User: The target is Condensin complex subunit 1 C-terminal domain-containing protein, from Mesangiospermae, possibly one domain of the full protein. The binder is an 89-residue minibinder.
Target sequence: MQGLHHQQQQLAGLLSVALAKDTSSSANPNKITNTTTVSEEDDSARLAAINSLHRTILYPPNSLLVSHSSNFLFQGFSQLLLDKSYSVRRCAAIAYGGLCAVLCPNPLTSNGRQNHHVINGGLVDRFIGWAFPLLRDVVVGDGNAELALEALREFLNAGDAVGIERYVLPILKSCQELLEDERTSLIDCISFWVY
Starting binder sequence: MSREEFLEEVLEIIFKAVKKLSKRGVHTLRSIILSLLYLQLLKVALEKTFGEKDLKNPKIKKAFDKILKLIEKESYKLKKKKKKVEKKK

In silico complex, binder last:
């Protein structure tokens, strides 16, 4: 009885491991953890869990499992994308790009249950809506614009070759909008930061 | 949409963006990230549309190389400005 329910429990277990660090670190809010070097070894189990989630999401035979698990995966990744650890945020951003790419073409022929609120034509828009604010409003030193780039790379690489124009052209048009945005930002001060 | 029509639209958008980046300069973190993203988008569009055989196509390779050289040239402009500022002192 290795049904879909058992596999969903395994995914939930991986996600629980990935999330556990942010709850335990708030039990003692010691400022010492604002340095990134202290918690690298403590993150290894969390990173392994996120990488296992990523591999599971990308494995094509798991498409039904991933589709039926999408609500709690999106909920978990929305928390991981805001984690204190840069390494956790980076692995989560890349896995999130993969998640969006896998779900994007999937449920066009579903029996109604598979598209209940994972939006078929809207996942490109959801991903753009997450990534492009980070590229527009770059905050120096937090690394999130670079993470958005890495997630976009994974989204494009993991996306189905069928219908590639539905991925590439919307992202190109969002890039044009960003390029045409002439608002002055703290980004111009970054010329000094690069050095 | 045919494969050729898709590629024409992608290239048109990207060459317009490269012109604008060349005019403005690539000297902010946002403009550097955008330049890298345009390069990745072109790469993915070509690879997924034409496969590995078409990456050996000389016209497509030349288009790749032109965009790469523009990005590299703009990076050099940033390094030159940094050296001039340092030599002030």
């Amino acid at each position: 009885m290795q049904g879909l329910h058992h596999q969903q429990q395994q995914l939930a277990g991986l996600l629980s491991v990935a999330l556990a660090k942010d709850t335990s670190s708030s039990a003692n809010p010691n400022k010492i953890t604002n340095t990134t070097t202290v918690s690298e070894e403590d993150d290894s189990a969390r990173l392994a869990a996120i990488n296992s989630l990523h591999r599971t999401i990308l494995y094509p035979p798991n498409s039904l499992l991933v589709s039926h698990s999408s609500n709690f995966l999106f909920q978990g990744f929305s928390q991981l994308l805001l984690d204190k650890s840069y390494s956790v945020r980076r692995c989560a951003a890349i896995a999130y790009g993969g998640l969006c790419a896998v779900l994007c073409p999937n449920p066009l022929t579903s029996n109604g249950r598979q598209n209940h609120h994972v939006i078929n034509g809207g996942l490109v828009d959801r991903f753009i809506g997450w990534a492009f604010p980070l590229l527009r409003d770059v905050v120096v030193g937090d690394g999130n614009a670079e993470l958005a780039l890495e997630a976009l790379r994974e989204f494009l690489n993991a996306g189905d070759a069928v219908g590639i124009e539905r991925y590439v052209l919307p992202i190109l048009k969002s890039c044009q909008e960003l390029l045409e945005d002439e608002r002055t930002s703290l980004i111009d001060c970054i010329s000094f930061w690069v050095y | 949409m045919s494969r050729e029509e898709f590629l024409e639209e992608v290239l048109e958008i990207i060459f317009k963006a490269v012109k604008k980046l060349s005019k403005r300069g690539v000297h902010t973190l946002r403009s550097i990230i955008l330049s890298l993203l345009y390069l990745q988008l072109l790469k993915v569009a070509l690879e997924k549309t034409f496969g590995e055989k078409d990456l050996k196509n000389p016209k497509i390779k030349k288009a790749f190389d032109k965009i790469l050289k523009l990005i590299e040239k703009e990076s050099y402009k940033l390094k030159k400005k940094k050296k001039k500022v340092e030599k002030k002192k």
Structures and effects alike are computed by a structure prediction model, and no experiment has confirmed any of them. The first mutant carries two swaps in helix 2 of the binder: arginine 30 to serine and valine 44 to alanine. How does it compare with the starting design?

Expert: It ranks far higher, so it becomes the parent, the design that later mutants are built on. Arg30 lies against target Val138 and hydrogen-bonds through its side chain to the backbone of target Asp181; Ser30 hardly reaches target Glu146. Residue 44 touches target Leu156 both as valine and as alanine. The larger change is a shift of the whole pose. Binder Arg3 now forms a salt bridge with target Glu165, Glu9 forms one with target Lys173, and Val10 adds target Leu169. Those new charge pairs probably help, but the swaps came together, so neither can be credited alone.

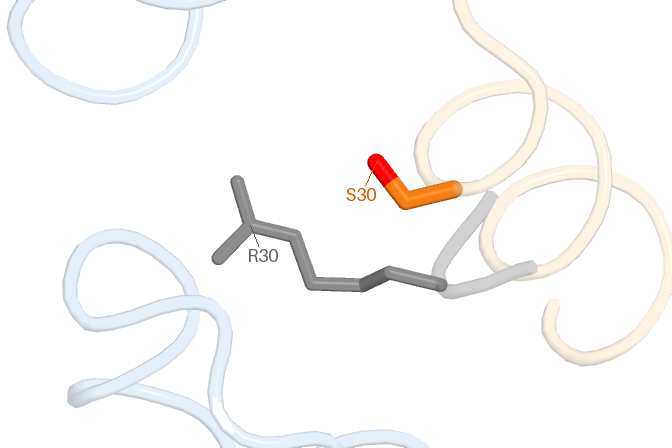
Arginine 30 to serine, with the old side chain in gray and the new one in orange; target residues are blue in these close-ups, but none is close enough to be drawn here. The close-ups each come from a single predicted structure, whose polar contacts are dashed; the discussion ignores those that don't recur across predictions.

User: Take glutamate 9 to aspartate, in helix 1, together with histidine 27 to phenylalanine, in the loop between the helices. What happens?

Expert: Predicted affinity decreases sharply, and the parent stays. In the parent, Glu9 rests on target Leu169 and pairs with target Lys173, while His27 sits against target Phe192. In the mutant, the model can't place either new side chain with confidence. Aspartate keeps the negative charge but is shorter, so it may not reach the lysine as well. The pair can't be separated, so the phenylalanine could equally be at fault.

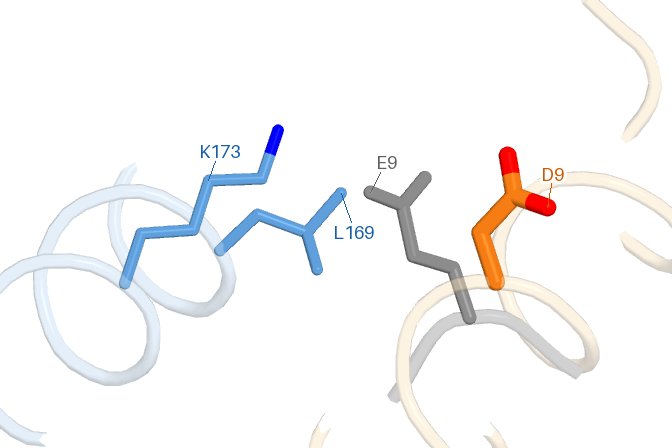
Glutamate 9 to aspartate, with target Leu169 and Lys173.

User: What if residue 9 changes charge instead, glutamate 9 to lysine, along with leucine 41 to phenylalanine in helix 2?

Expert: This mutant underperforms the parent by a wide margin in silico and is dropped. Lys9 finds new partners, bridging to target Glu146 and Glu150 and touching Leu149, but the bond to target Lys173 is gone, as expected when like charges meet. Leu41 had been packed among target Leu152, Arg153 and Ile171; Phe41 holds no steady contact. The pose moves, and Val10, Ile13 and Leu21 each lose a contact. The drop belongs to the pair.

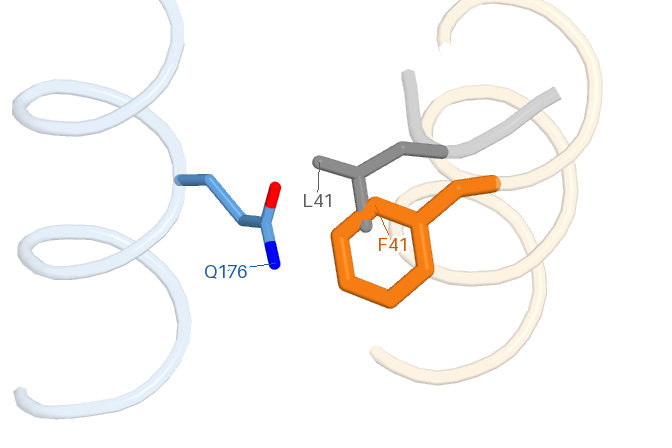
Leucine 41 to phenylalanine, with target Gln176.

User: Now two swaps on the helix 1 face: phenylalanine 6 to glutamine and isoleucine 13 to valine. Does the parent hold?

Expert: It does; the mutant ranks far lower. Phe6 covers target Leu169 and the neighboring Glu165, whereas Gln6 only grazes Glu165. Ile13 touches target Leu172, Lys173 and Gln176, and the smaller Val13 keeps just Leu172. The pose shifts too, costing Leu21 its contact with target Leu179. A likely reason is lost greasy surface, though the model doesn't show how much each swap contributes.

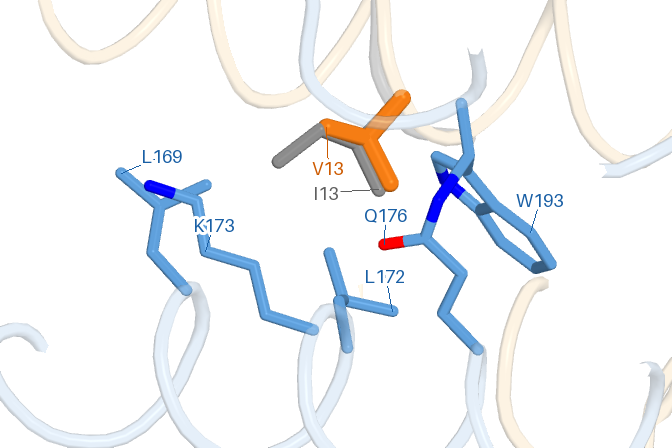
Isoleucine 13 to valine, with target Leu169, Leu172, Lys173, Gln176 and Trp193.

User: Alanine 17, also in helix 1, has only a glancing contact with target Leu179. What does alanine 17 to methionine do?

Expert: Almost nothing: the mutant ranks level with the parent, which is kept. Met17 does reach target Cys175, Gln176 and Leu179. Elsewhere, though, Arg24 loses a hydrogen bond to target Ser185 and Ala45 loses its contact with target Leu172. Those losses may offset the gain.

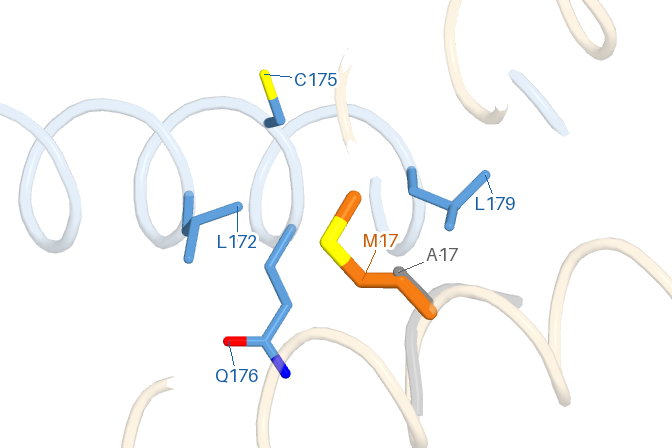
Alanine 17 to methionine, with target Leu172, Cys175, Gln176 and Leu179.

User: Further along helix 2, how about lysine 48 to tyrosine?

Expert: Predicted affinity falls steeply, and the parent remains. Lys48 does two jobs: it lies along target Leu156, Ala161 and Ile164, and its side chain hydrogen-bonds to the backbone of target Asn157 and Gly159. Tyr48 has no confident placement. Tyrosine is bulky, rigid and uncharged, so it is probably a poor stand-in for a long, flexible lysine here.

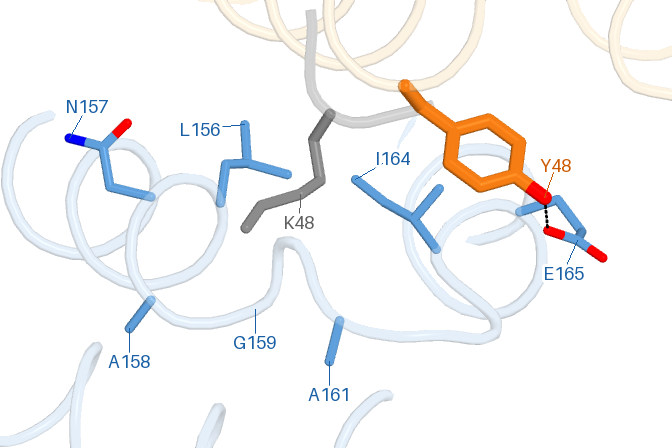
Lysine 48 to tyrosine, with target Leu156, Asn157, Ala158, Gly159, Ala161, Ile164 and Glu165.

User: Alanine 45 in helix 2 touches target Leu172. What follows from alanine 45 to methionine?

Expert: The mutant underperforms the parent in silico, though less severely than the lysine 48 swap, and isn't carried forward. On contacts alone this is surprising. Met45 keeps target Leu172 and adds Leu156, Val168 and Ile171, and Phe6 gains Val168; the only listed loss is Thr28 against target Ser191. The contacts don't explain the drop. Crowding by the larger side chain is one possibility.

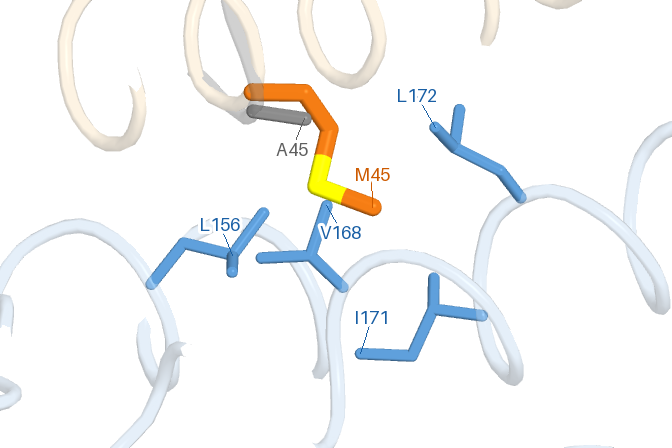
Alanine 45 to methionine, with target Leu156, Val168, Ile171 and Leu172.

User: Consider histidine 27 to serine in the loop, paired with leucine 41 to alanine in helix 2. How does that mutant fare?

Expert: It ranks far below the parent and goes no further. Ser27 moves from target Phe192 to Ile187. Ala41 gives up target Leu152, Arg153 and Ile171, and touches only Leu172. The pose shifts: Arg3 loses its salt bridge with target Glu165 and Ile14 its contact with Leu172, while Phe6 and Ile33 pick up new ones. Alanine's small size probably leaves part of the greasy surface uncovered, but the serine may share the blame.

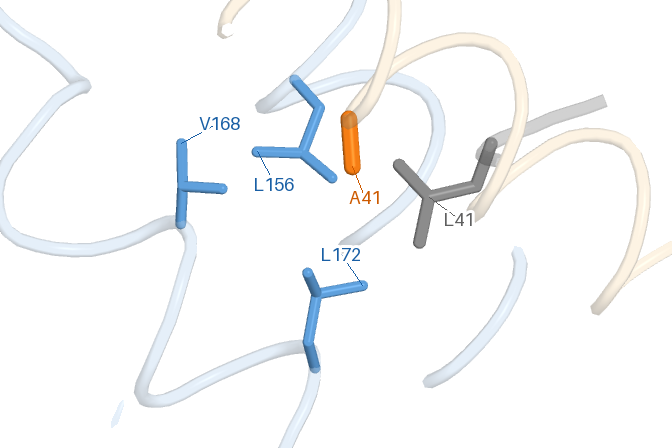
Leucine 41 to alanine, with target Leu156, Val168 and Leu172.

User: Next, arginine 3 to threonine in helix 1, with leucine 37 to tyrosine in helix 2. Better or worse?

Expert: Much worse by prediction, so the parent is unchanged. Arg3 makes the salt bridge with target Glu165, and Leu37 nestles against target Leu149 between Glu146 and Glu150. Neither replacement is placed confidently. Threonine carries no charge and can't form that bridge, which may be part of the cause; the tyrosine's share is unknown.

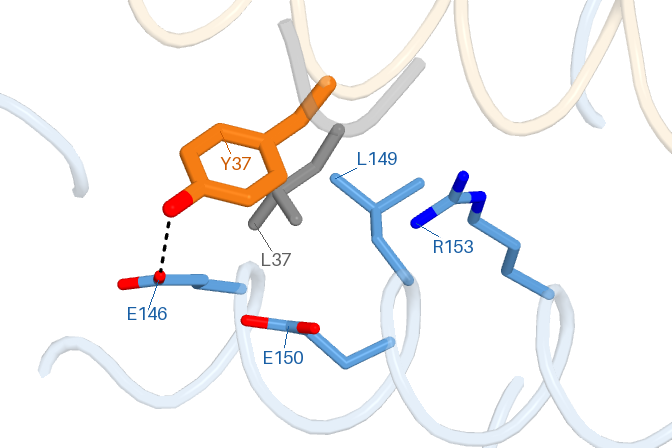
Leucine 37 to tyrosine, with target Glu146, Leu149, Glu150 and Arg153.

User: Glutamine 40 in helix 2 faces target Arg153. What does glutamine 40 to leucine do by itself?

Expert: Predicted affinity decreases greatly, and the parent stands. Gln40 both packs against target Arg153 and hydrogen-bonds to it. Leu40 is similar in size, but its side chain can't hydrogen-bond, and the model finds no confident position for it. Since this is a single swap, the loss can be assigned to it: beside this arginine, a polar group seems to matter.

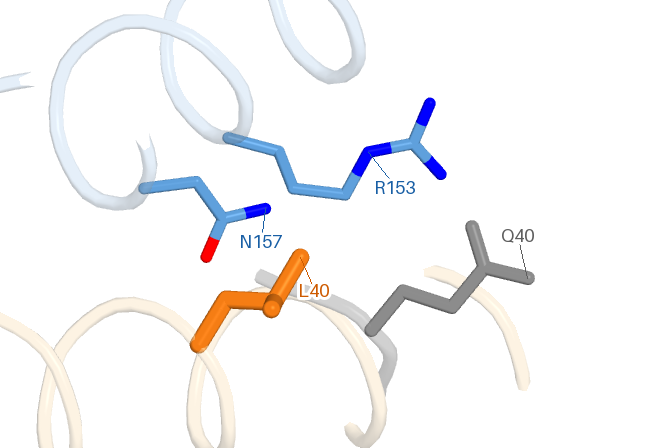
Glutamine 40 to leucine, with target Arg153 and Asn157.

User: And valine 10 to tyrosine, in the middle of the helix 1 face?

Expert: That mutant ranks far lower, and the parent is retained. Val10 sits on target Leu169 and Leu172. Tyr10 keeps Leu172 and even hydrogen-bonds to its backbone, but loses Leu169. The pose also shifts, breaking the Arg3 bridge to target Glu165 and pulling Phe6 off Glu165 and Leu169. Other contacts form in helix 2 without rescuing the prediction. Tyrosine is probably too large for the space valine fills.

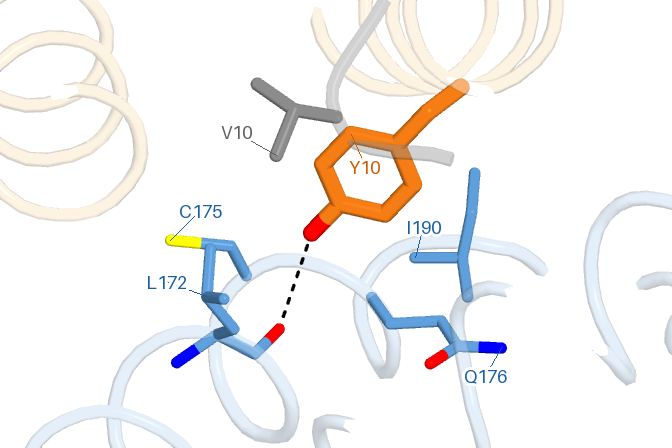
Valine 10 to tyrosine, with target Leu172, Cys175, Gln176 and Ile190.

User: Tyrosine 38 in helix 2 lies against target Leu149, Cys175, Leu178 and Leu179. What about tyrosine 38 to isoleucine?

Expert: It outperforms the parent in silico, by a clear margin, and becomes the new parent. Ile38 keeps the three leucines and gives up Cys175, which binder Leu41 now touches instead. Two contacts disappear elsewhere: Arg24 with target Ser185 and Leu34 with target Ala145. A compact, fully greasy side chain likely suits this leucine-rich patch better than one carrying a polar hydroxyl.

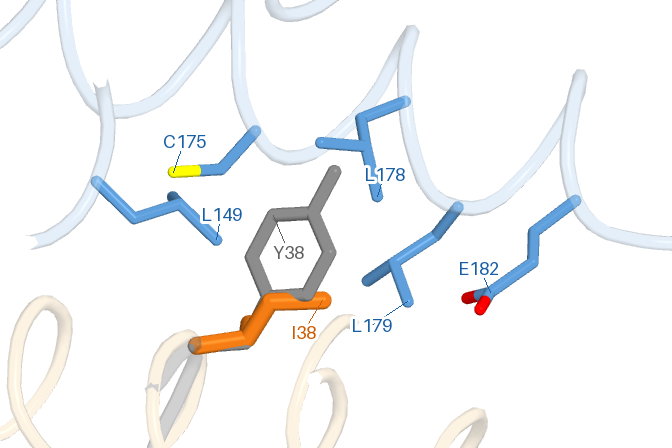
Tyrosine 38 to isoleucine, with target Leu149, Cys175, Leu178, Leu179 and Glu182.

User: On that new parent, try the loop: arginine 24 to tryptophan.

Expert: No real change in predicted affinity, so the parent is kept. Arg24's side chain hydrogen-bonds to the backbone of target Leu179. Trp24 replaces that with contacts to Leu179, Thr184 and Ile187, and nearby His27, Thr28 and Leu34 gain contacts as well. One kind of contact appears to be traded for another of similar worth.

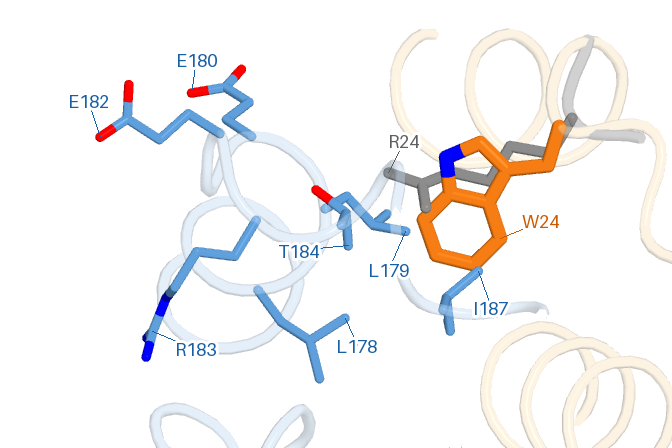
Arginine 24 to tryptophan, with target Leu178, Leu179, Glu180, Glu182, Arg183, Thr184 and Ile187.

User: What if arginine 24 to glutamine is combined with glutamine 40 to glutamate?

Expert: The mutant ranks about even with the parent and isn't adopted. Gln24 only brushes target Leu179, without the hydrogen bond. Glu40 still packs on target Arg153 and now forms a salt bridge with it, as opposite charges would. Leu34 loses target Val138. A small gain could be hiding a small loss, since the two swaps weren't separated.

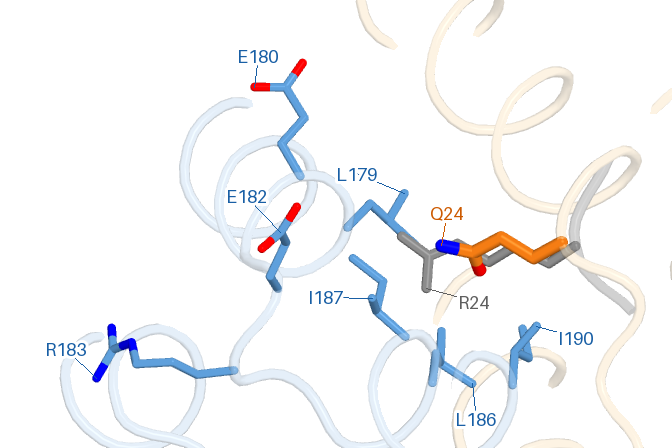
Arginine 24 to glutamine, with target Leu179, Glu180, Glu182, Arg183, Leu186, Ile187 and Ile190.

User: Does alanine 17 to methionine behave differently now that residue 38 is isoleucine?

Expert: No, it again matches the parent, which stays. Met17 makes the same contacts with target Cys175, Gln176 and Leu179. Leu41 gains target Leu156, while Lys48 exchanges its packing on Leu156 for Asn157. Filling this spot seems to bring no predicted benefit in either setting.

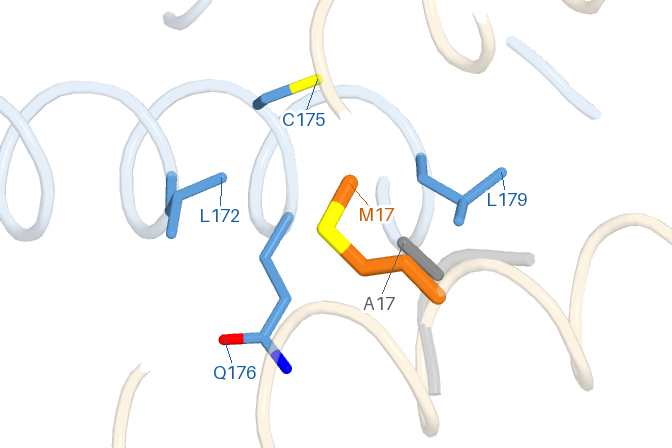
Alanine 17 to methionine on the newer parent, with target Leu172, Cys175, Gln176 and Leu179.

User: At the very start of the chain, what does methionine 1 to tyrosine do?

Expert: It leaves the ranking essentially where it was, and the parent remains. Both Met1 and Tyr1 make only marginal contact with target Leu169, so there is little here for a swap to alter. Leu34 loses target Val138, with no visible penalty.

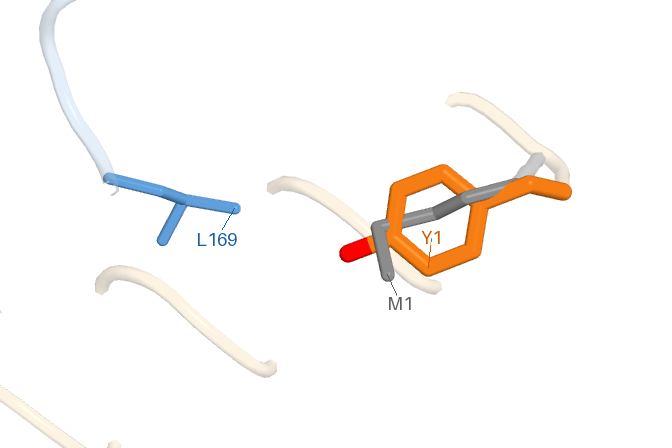
Methionine 1 to tyrosine, with target Leu169.

User: Arginine 3 to lysine keeps the positive charge. Is that enough?

Expert: Not by prediction: the mutant ranks lower, and the parent is kept. Lys3 makes no steady contact, so the salt bridge with target Glu165 is lost. Val10 also loses Leu169, and Leu34 loses Val138, while Leu41 and Leu42 gain contacts. The missing bridge is a plausible reason, suggesting that charge alone isn't sufficient here.

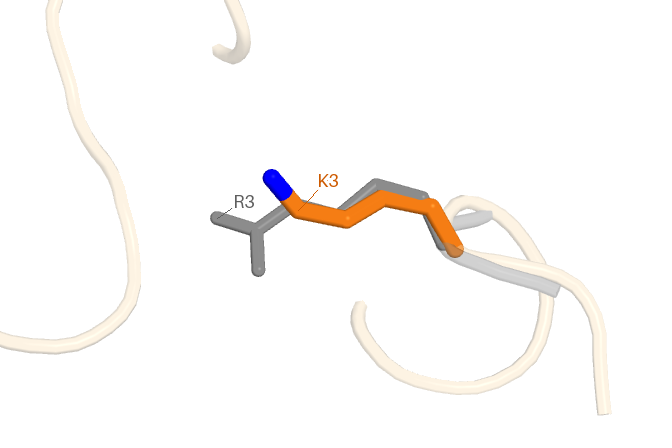
Arginine 3 to lysine, with no target residue close enough to be drawn.

User: Which design stands at the end, then?

Expert: The best is the starting design with three swaps: arginine 30 to serine, tyrosine 38 to isoleucine and valine 44 to alanine. It ranks far above the start, with a confidently predicted interface.
Final binder sequence: MSREEFLEEVLEIIFKAVKKLSKRGVHTLSSIILSLLILQLLKAALEKTFGEKDLKNPKIKKAFDKILKLIEKESYKLKKKKKKVEKKK

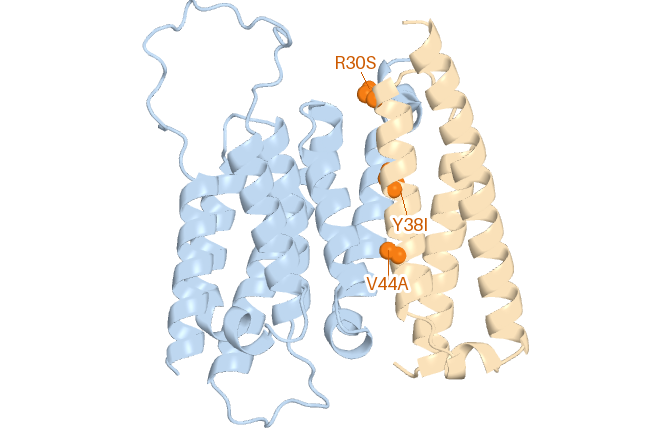
The whole final complex, with the target in pale blue, the binder in pale orange and the side chains that differ from the start as orange spheres.

User: So what does this target want from a binder?

Expert: The predictions favor two helices laying a greasy stripe over the target's leucines, with charged and polar groups at its edges. In helix 1, Val10 suits target Leu169 and Leu172, and tyrosine there should be avoided. Phe6 and Ile13 look worth keeping as large greasy residues, though they were only weakened together. In helix 2, isoleucine is favored over tyrosine at 38, and alanine over methionine at 45. Leu37 and Leu41 also appear to matter, but every swap there came with another.

At the edges, the predictions favor arginine at 3 for target Glu165, with lysine a poorer substitute. Glutamate at 9 fits target Lys173, though its replacements were never tested alone. Position 40 needs a polar partner for target Arg153: glutamine works, glutamate appears tolerable, and leucine doesn't. Lysine at 48 should stay, since it combines greasy packing with hydrogen bonds to the target's backbone, and tyrosine fares badly there. Positions 1, 17 and 24 look permissive, so they offer freedom more than gain. Above all, extra contacts don't guarantee a better prediction, as methionine at 45 shows.